Side-chain substitutions in a minibinder against NATD1

The target was protein NATD1 from Neoheterodontei: MILRRFIRVAQSVVPRSGLLHSETCPCTTMSRKPGVSAKDVVHDTENNEFYIQLNEGGIEGKAYLQYSFIKPDYVDLQHTVVPAEFQNRGIAKVLAQTVFDHFVSKGMSIRPTCSYLQKFYNDNPLPEYQAKVRL

The starting binder was a three-helix design of 71 residues: SRHLRILRKLARDFLYYYRYFRRLGDREKARYARFYRKQTRKMVRNYRKHSKKYIRNFVRSQIRNFRAVLA

Backbone model:
């Protein structure tokens, strides 16, 4: 295998095979309005994430979606995280919609590796998403 | 820090593969190696902004995705 050189460093870091999934927020009950919208999403291009800063009753948290570039025109949407105190409010859906819309508008291909984002795509198979998603 | 050392090593590994594919005349794979080195060095600059868990996930993703574009 010609790529032996750096495998050793990465394999010592995490014992599980990437089950660091975001907690699923499927909104199986009557959804609460999240109190956030697309305008609250910040795109941090230096750190390859989209995030929402959260504050409710003095409790602070950060919901985020982490991505990486597979190619300059192809992104891997890897992790969606909403703190437990803020779950079941549709915040993950706001992130997902914002991020899919963003990369589609940039003409980029999208790989939704995160299990929540796979579910989001399956539940919302808009033609413009279908045109860009590569599984 | 241990995570900073891991990131710096990863960047050196991508430089190694850049040079390796350049010597083989594989310009496409060399361009990918350079691209992944650039992303890794960006994380080196910003490593203090991120948790150890985030950095570990980044390292794993870089290696997995690099292998995928070379396959």
């Amino acid at each position: 295998m010609i790529l032996r050189r750096f495998i050793r460093v990465a394999q010592s870091v995490v014992p599980r095979s990437g089950l660091l999934h975001s907690e699923t927020c499927p909104c199986t009950t009557m959804s609460r309005k999240p109190g956030v919208s697309a305008k609250d999403v910040v795109h941090d291009t230096e750190n390859n994430e989209f995030y929402i800063q959260l504050n409710e009753g003095g409790i602070e948290g950060k919901a985020y979606l982490q991505y990486s570039f597979i190619k300059p025109d192809y992104v891997d949407l890897q992790h969606t995280v909403v703190p437990a105190e803020f779950q079941n409010r549709g915040i993950a859906k706001v992130l997902a919609q914002t991020v899919f819309d963003h990369f589609v508008s940039k003409g980029m291909s999208i790989r939704p590796t995160c299990s929540y984002l796979q579910k989001f795509y399956n539940d919302n198979p808009l033609p413009e998403y279908q045109a860009k998603v590569r599984l | 820090s241990r995570h900073l050392r891991i990131l710096r090593k990863l960047a050196r590994d991508f430089l190694y593969y850049y040079r390796y594919f350049r010597r083989l005349g594989d310009r496409e794979k060399a361009r990918y190696a350079r691209f992944y080195r650039k992303q890794t060095r960006k994380m080196v600059r910003n490593y203090r902004k991120h948790s150890k868990k985030y950095i570990r996930n980044f390292v794993r993703s870089q290696i997995r995705n690099f292998r995928a574009v070379l396959a």

The site had three main parts. The target's N-terminal helix presented R5, F6 and V9 to binder helices 1 and 3. A strand and adjoining loop, target F69 to P72, lay mainly against binder helix 2. A polar loop, target T45 to N47, met the far end of that helix, with target Q66 nearby.

All structures and changes in binding were computed, and none was checked by experiment. Each step altered the best design so far, called the current lead, and substitutions always refer to the binder.

1. Y54R+N57H changed two positions in helix 3. Binder Y54 had rested against target Q66, while N57 had no lasting contact. The pair outperformed the starting design in silico by a wide margin and became the current lead. R54 kept the Q66 contact and hydrogen-bonded to the backbone of target N47, N48 and Y67, while H57 packed against target Q78 and hydrogen-bonded to it. Arginine's long reach and multiple donors probably suited the exposed backbone carbonyls, although this step could not divide the credit between the substitutions.

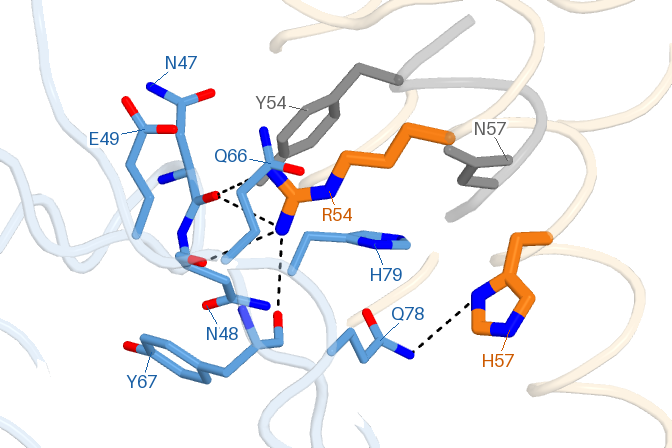
Y54R+N57H near target N47, N48, Q66, Y67 and Q78, with old side chains in gray, new ones in orange and target residues in blue. Dashes in these pictures mark polar contacts in a single prediction; a bond that most other predictions lack is treated as absent in the text.

2. Y36F removed the hydroxyl from a helix 2 tyrosine that had hydrogen-bonded to the backbone of target I70. The substitution was predicted to be strongly deleterious. F36 only grazed target F69 and I70, and binder R54 lost its bond to target Y67. The hydroxyl likely helped fix helix 2 against the strand, which the ring alone could not do.

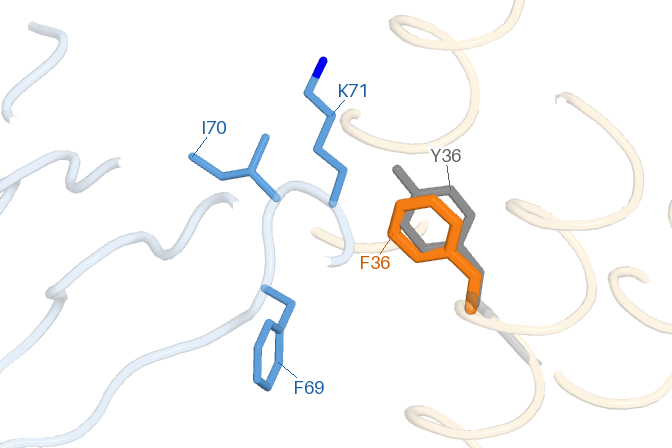
Y36F beside target F69, I70 and K71.

3. K53R exchanged one positive side chain for another in helix 3, where the lysine had brushed target G18 and L20. The predicted effect was neutral, and the current lead stayed. R53 found no steady partner, suggesting that this peripheral position offered arginine little to bond with.

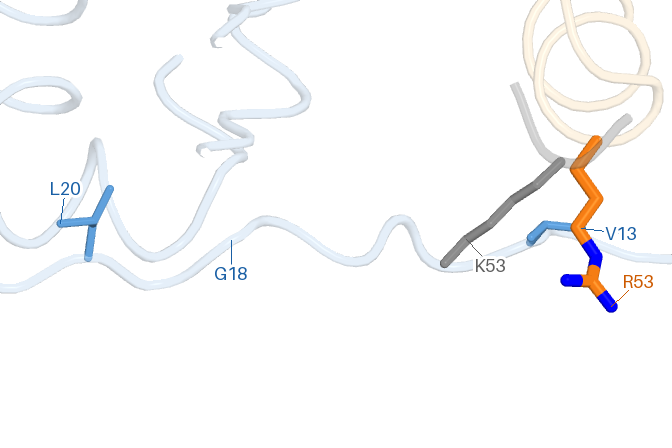
K53R with target V13, G18 and L20.

4. L10E+R54L altered a helix 1 leucine that had packed against target F6, and the arginine that had bonded to the backbone of target N47, N48 and Y67. The variant underperformed badly in silico. It could not be placed reliably on the target, so its contacts were unknown. Either change could have been responsible: glutamate brought a charge to a hydrophobic contact, and leucine has no side-chain hydrogen-bond donors.

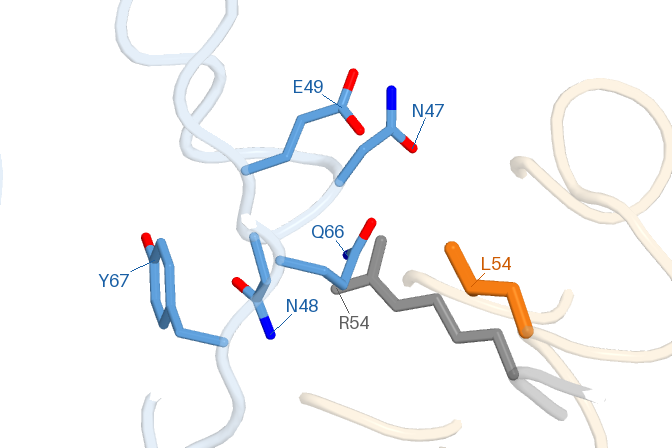
R54L with target N47, N48, E49, Q66 and Y67.

5. R54L+V59L paired the same replacement of the backbone-binding arginine with a larger residue at a helix 3 position that had lightly touched target V9. This was predicted to be highly deleterious, and no dependable binding arrangement emerged. Suspicion fell on R54L, shared with step 4, though crowding by L59 could not be excluded.

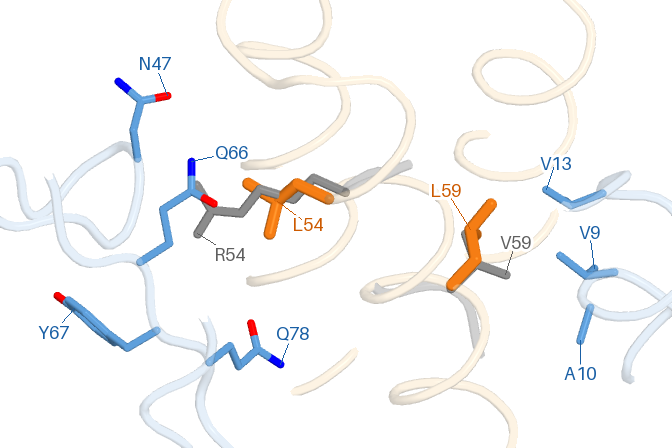
R54L+V59L laid onto the current lead's pose, near target V9, A10, V13, N47, Q66 and Y67.

6. Y32E+R54Y replaced a helix 2 tyrosine lying against target K71 and P72, and returned the backbone-binding R54 to its original identity. In silico, the pair fell far below the current lead. Its placement on the target was uncertain. Because the starting design had docked with Y54, losing the ring at position 32 may have added to the cost of losing the arginine.

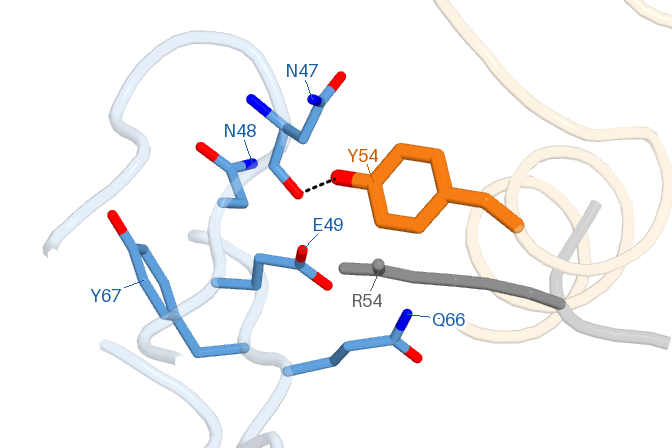
R54Y with target N47, N48, E49, Q66 and Y67.

7. Y16F took the hydroxyl off a helix 1 tyrosine that had leaned on target R5. It was predicted to be neutral and was not carried forward. F16 made no persistent contact, so the packing at this position apparently contributed little. The same chemical change had mattered far more at position 36, where the tyrosine had a hydrogen-bond partner.

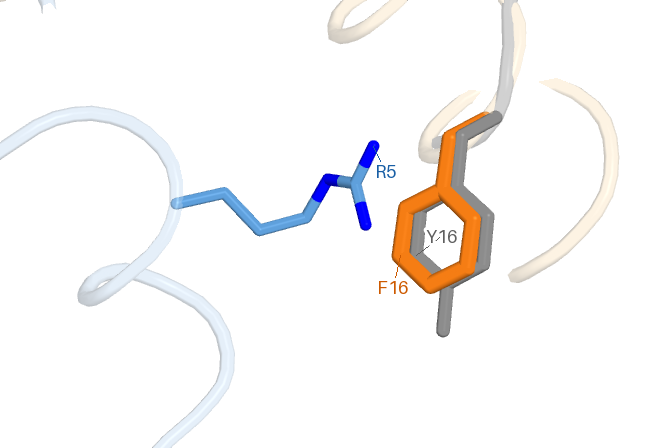
Y16F beside target R5.

8. F35Y+R54A added a hydroxyl to the helix 2 ring nestled among target F69, K71 and P72, and cut the backbone-binding arginine down to a methyl group. The combination greatly underperformed in silico, with no trustworthy model of the complex. Alanine could not have reached the arginine's partners, which was a plausible cause. Whether position 35 tolerated a hydroxyl remained unresolved.

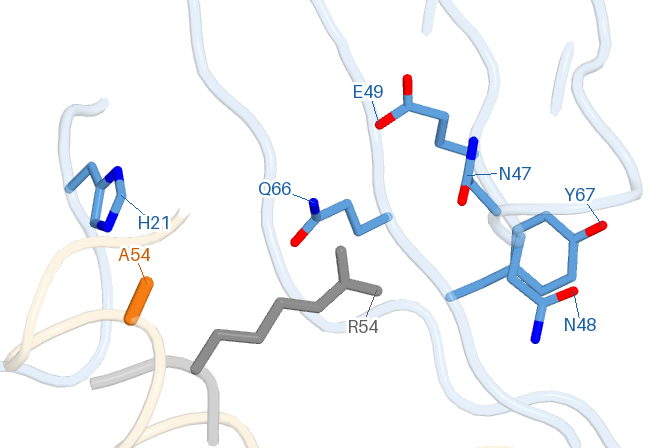
R54A with target H21, N47, N48, E49, Q66 and Y67.

9. K9P+Y32F changed a helix 1 lysine with no steady contact in the current lead, along with the tyrosine resting on target K71 and P72. The pair was predicted to be deleterious. F32 preserved that packing and P9 skimmed target V9, but binder R2 lost a hydrogen bond to the backbone of target S12, and binder I63 lost contact with V9. Proline, which lacks the amide hydrogen a helix uses, seemed the likelier cause.

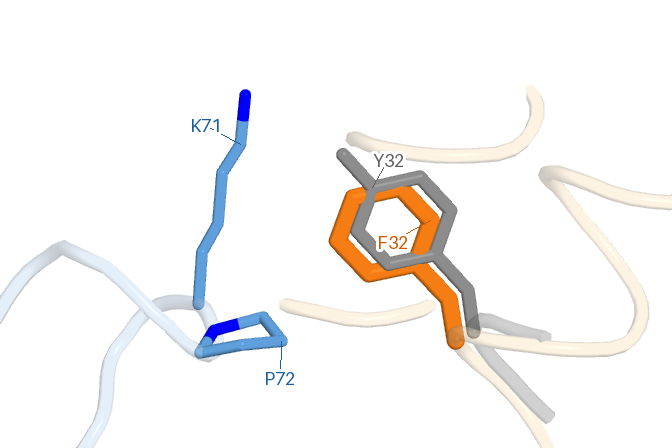
Y32F beside target K71 and P72.

10. Y36F+K53D removed the hydroxyl that had bonded to target I70 and reversed the charge of the lysine near target G18 and L20. The variant underperformed in silico, though less severely than Y36F alone. F36 again lacked the bond to I70, and D53 made only glancing contact with target G18 and L19. Binder R54 lost its bond to target Y67 but gained a salt bridge to target E49, which may have offset part of the damage.

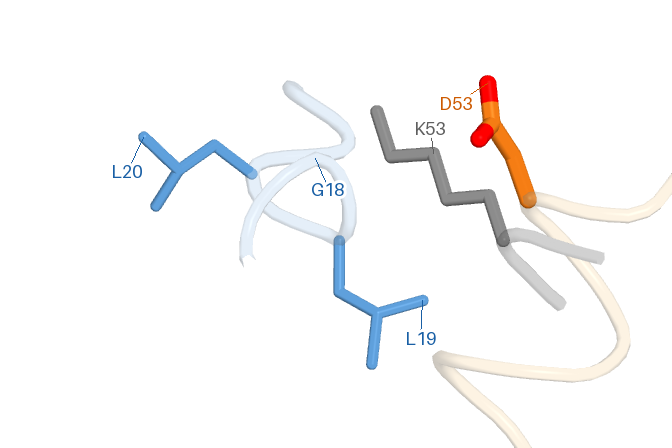
K53D with target G18, L19 and L20.

11. D13S shortened a helix 1 residue that had packed against target R5 and F6 and formed a salt bridge with R5. The change was neutral in silico, and the current lead kept its aspartate. S13 retained only the F6 contact. An exposed salt bridge often gains little over the same charges interacting with water, which might explain why this one was dispensable.

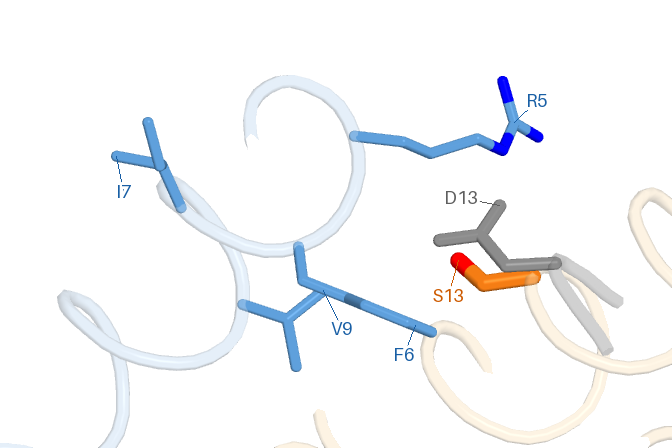
D13S near target R5, F6, I7 and V9.

12. F35H+K49M changed two helix 2 residues, the phenylalanine seated against target F69, K71 and P72 and a lysine just reaching target N47. The prediction was strongly deleterious, and the binder had no well-defined position on the target. Histidine is smaller and more polar than phenylalanine and probably suited that patch poorly, but the effect of K49M was not separated out.

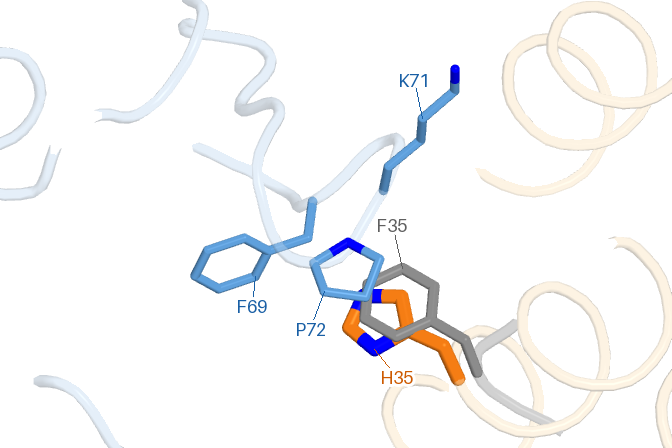
F35H beside target F69, K71 and P72.

13. F35I+Y36F altered neighboring aromatics, the first packed against target F69, K71 and P72 and the second bonded to the backbone of target I70. This design underperformed the current lead heavily in silico and yielded no reliable complex. Y36F had been very costly by itself, so the result said little about isoleucine, although a β-branched side chain would be an imperfect stand-in for a flat ring.

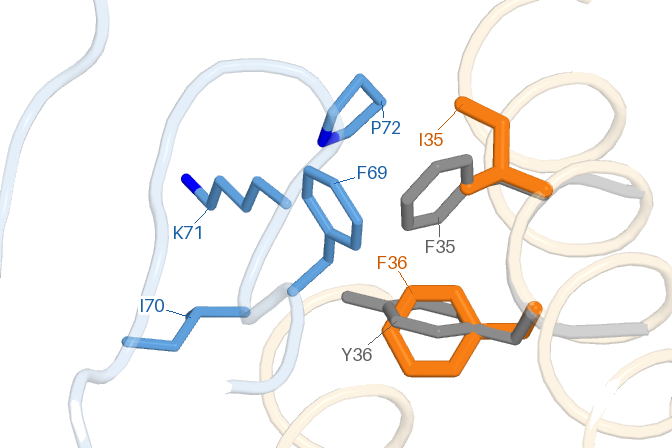
F35I+Y36F laid onto the current lead's pose, beside target F69, I70, K71 and P72.

14. Y17V shrank a helix 1 tyrosine that had covered target I2, R5 and F6 and hydrogen-bonded to the I2 backbone. It was predicted to be deleterious. V17 touched only target L3, while target R5 lost both its salt bridge to binder D13 and its packing with binder Y16. The large ring probably helped hold the target's N-terminus where neighboring side chains could engage it.

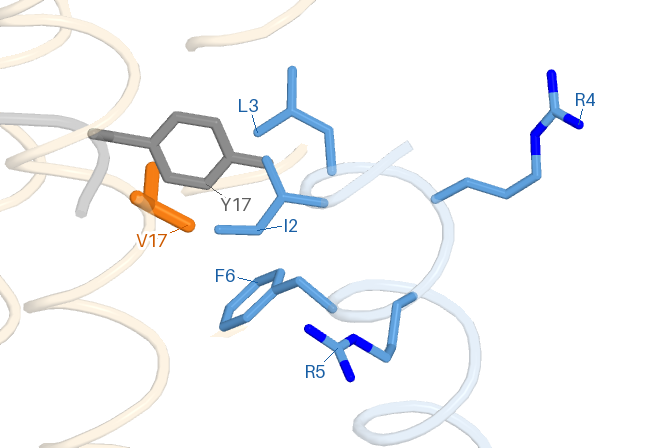
Y17V with target I2, L3, R4, R5 and F6.

15. K9F+H50T replaced the unengaged helix 1 lysine and a loop histidine that had both packed against target N47 and hydrogen-bonded to it. In silico, the pair underperformed by a large margin. F9 scarcely reached target V9, T50 scarcely reached N47, and binder H57 lost its hydrogen bond to target Q78. Threonine may have been too short to hold the polar loop, with the new phenyl ring offering little in return, but neither was tested alone.

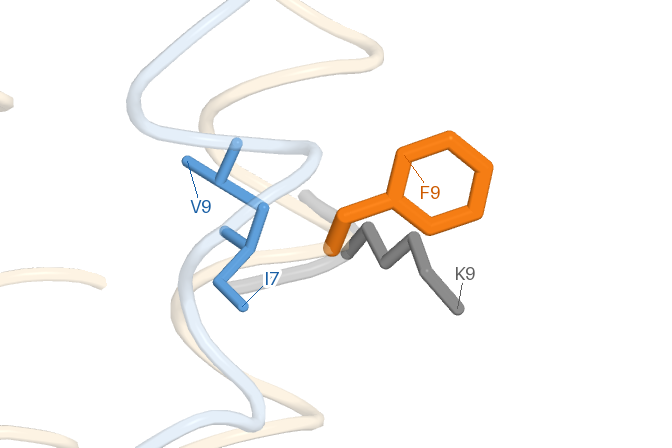
K9F near target I7 and V9.

16. N65E put a negative charge on helix 3, where the asparagine had lain against target I70. The predicted effect was strongly deleterious. E65 kept that packing and even gained a salt bridge to target R111, so the contacts did not explain the result. One possibility was the cost of stripping water from a carboxylate beside the hydrophobic I70.

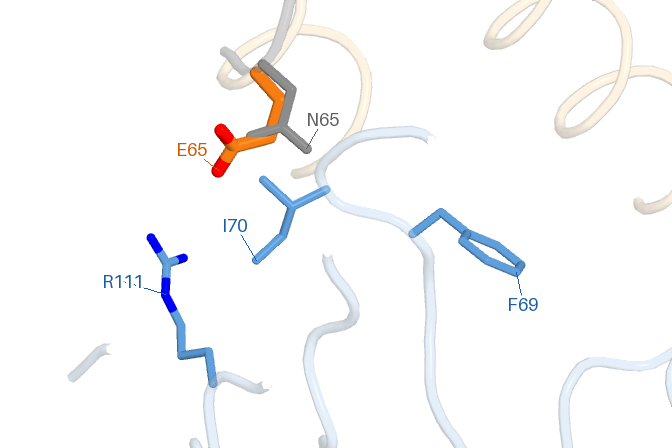
N65E with target F69, I70 and R111.

17. Y32W+Y36Q replaced two helix 2 tyrosines, one resting on target K71 and P72 and the other bonded to the backbone of target I70. The variant substantially underperformed in silico. Both new residues hydrogen-bonded to the I70 backbone, and Q36 also bonded to that of target F69. However, the packing at position 32 disappeared, binder F35 lost target K71, and binder H50 lost its bond to target N47. Hydrogen bonds to this strand apparently could not substitute for a good overall fit.

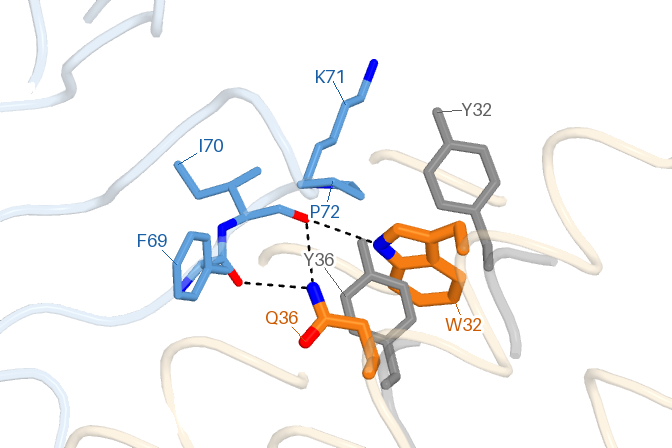
Y32W+Y36Q beside target F69, I70, K71 and P72.

18. Q39E turned an amide into a carboxylate of similar size in helix 2, where the glutamine had been in marginal contact with target N48 and F69. It was predicted to be beneficial and became the current lead. E39 hydrogen-bonded to N48 and packed against F69, while binder R60 gained contact with target P15 and binder R56 lost target V13. The carboxylate was probably a better acceptor for the asparagine's amide, with its methylenes still able to lie against the ring.

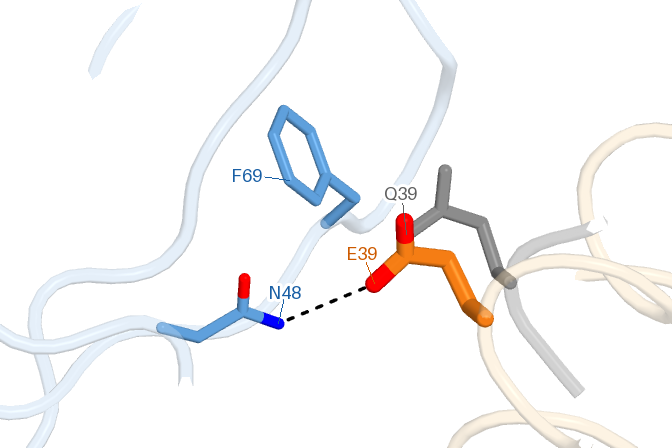
Q39E with target N48 and F69.

The best design overall carried Q39E+Y54R+N57H: SRHLRILRKLARDFLYYYRYFRRLGDREKARYARFYRKETRKMVRNYRKHSKKRIRHFVRSQIRNFRAVLA

It far outperformed the starting design in silico, and its interface was modelled with confidence. In that model, binder R54 still packed against target Q66 and bonded to the backbone of target Y67. Its bonds to target N47 and N48 were no longer evident, nor was the contact between binder H57 and target Q78.

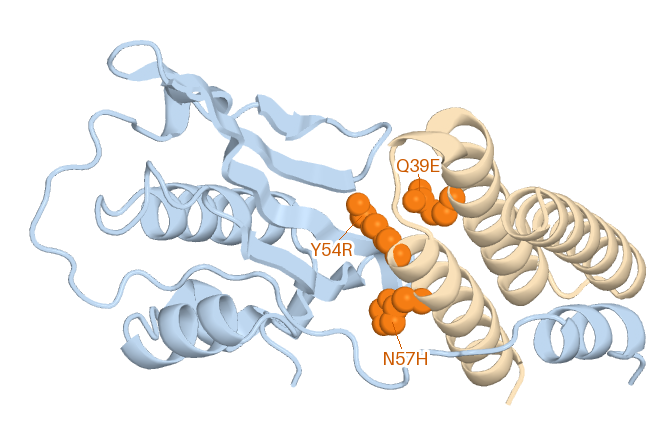
The final complex, with the target in pale blue, the binder in pale orange and side chains that differ from the start as orange spheres.

Against this target, the predictions favored aromatic packing combined with well-placed hydrogen bonds. Along target F69 to P72, they preferred phenylalanine at binder position 35, a tyrosine-sized ring at 32 and, most clearly, tyrosine at 36 to bond to the backbone. Around the polar loop and target Q66 and Y67, they favored a long donor, arginine, at 54, an acceptor, glutamate, at 39, and histidine at 50. At the target's N-terminal helix, they favored binder Y17, with hydrophobic L10, F14, I63 and F66 surrounding target F6. The evidence for positions 10, 32, 35, 50 and 54 came only from paired substitutions, and that for 14, 63 and 66 from contacts alone.

Binder positions 13, 16 and 53 tolerated the single substitutions tried. The predictions argued against removing the hydroxyl of Y36, shrinking Y17 or placing glutamate at 65, and, less directly, against replacing R54, putting a charge next to target F6 or introducing proline into helix 1. They did not reliably reward an added hydrogen bond or salt bridge, favoring instead polar contacts that fitted alongside the existing aromatic packing.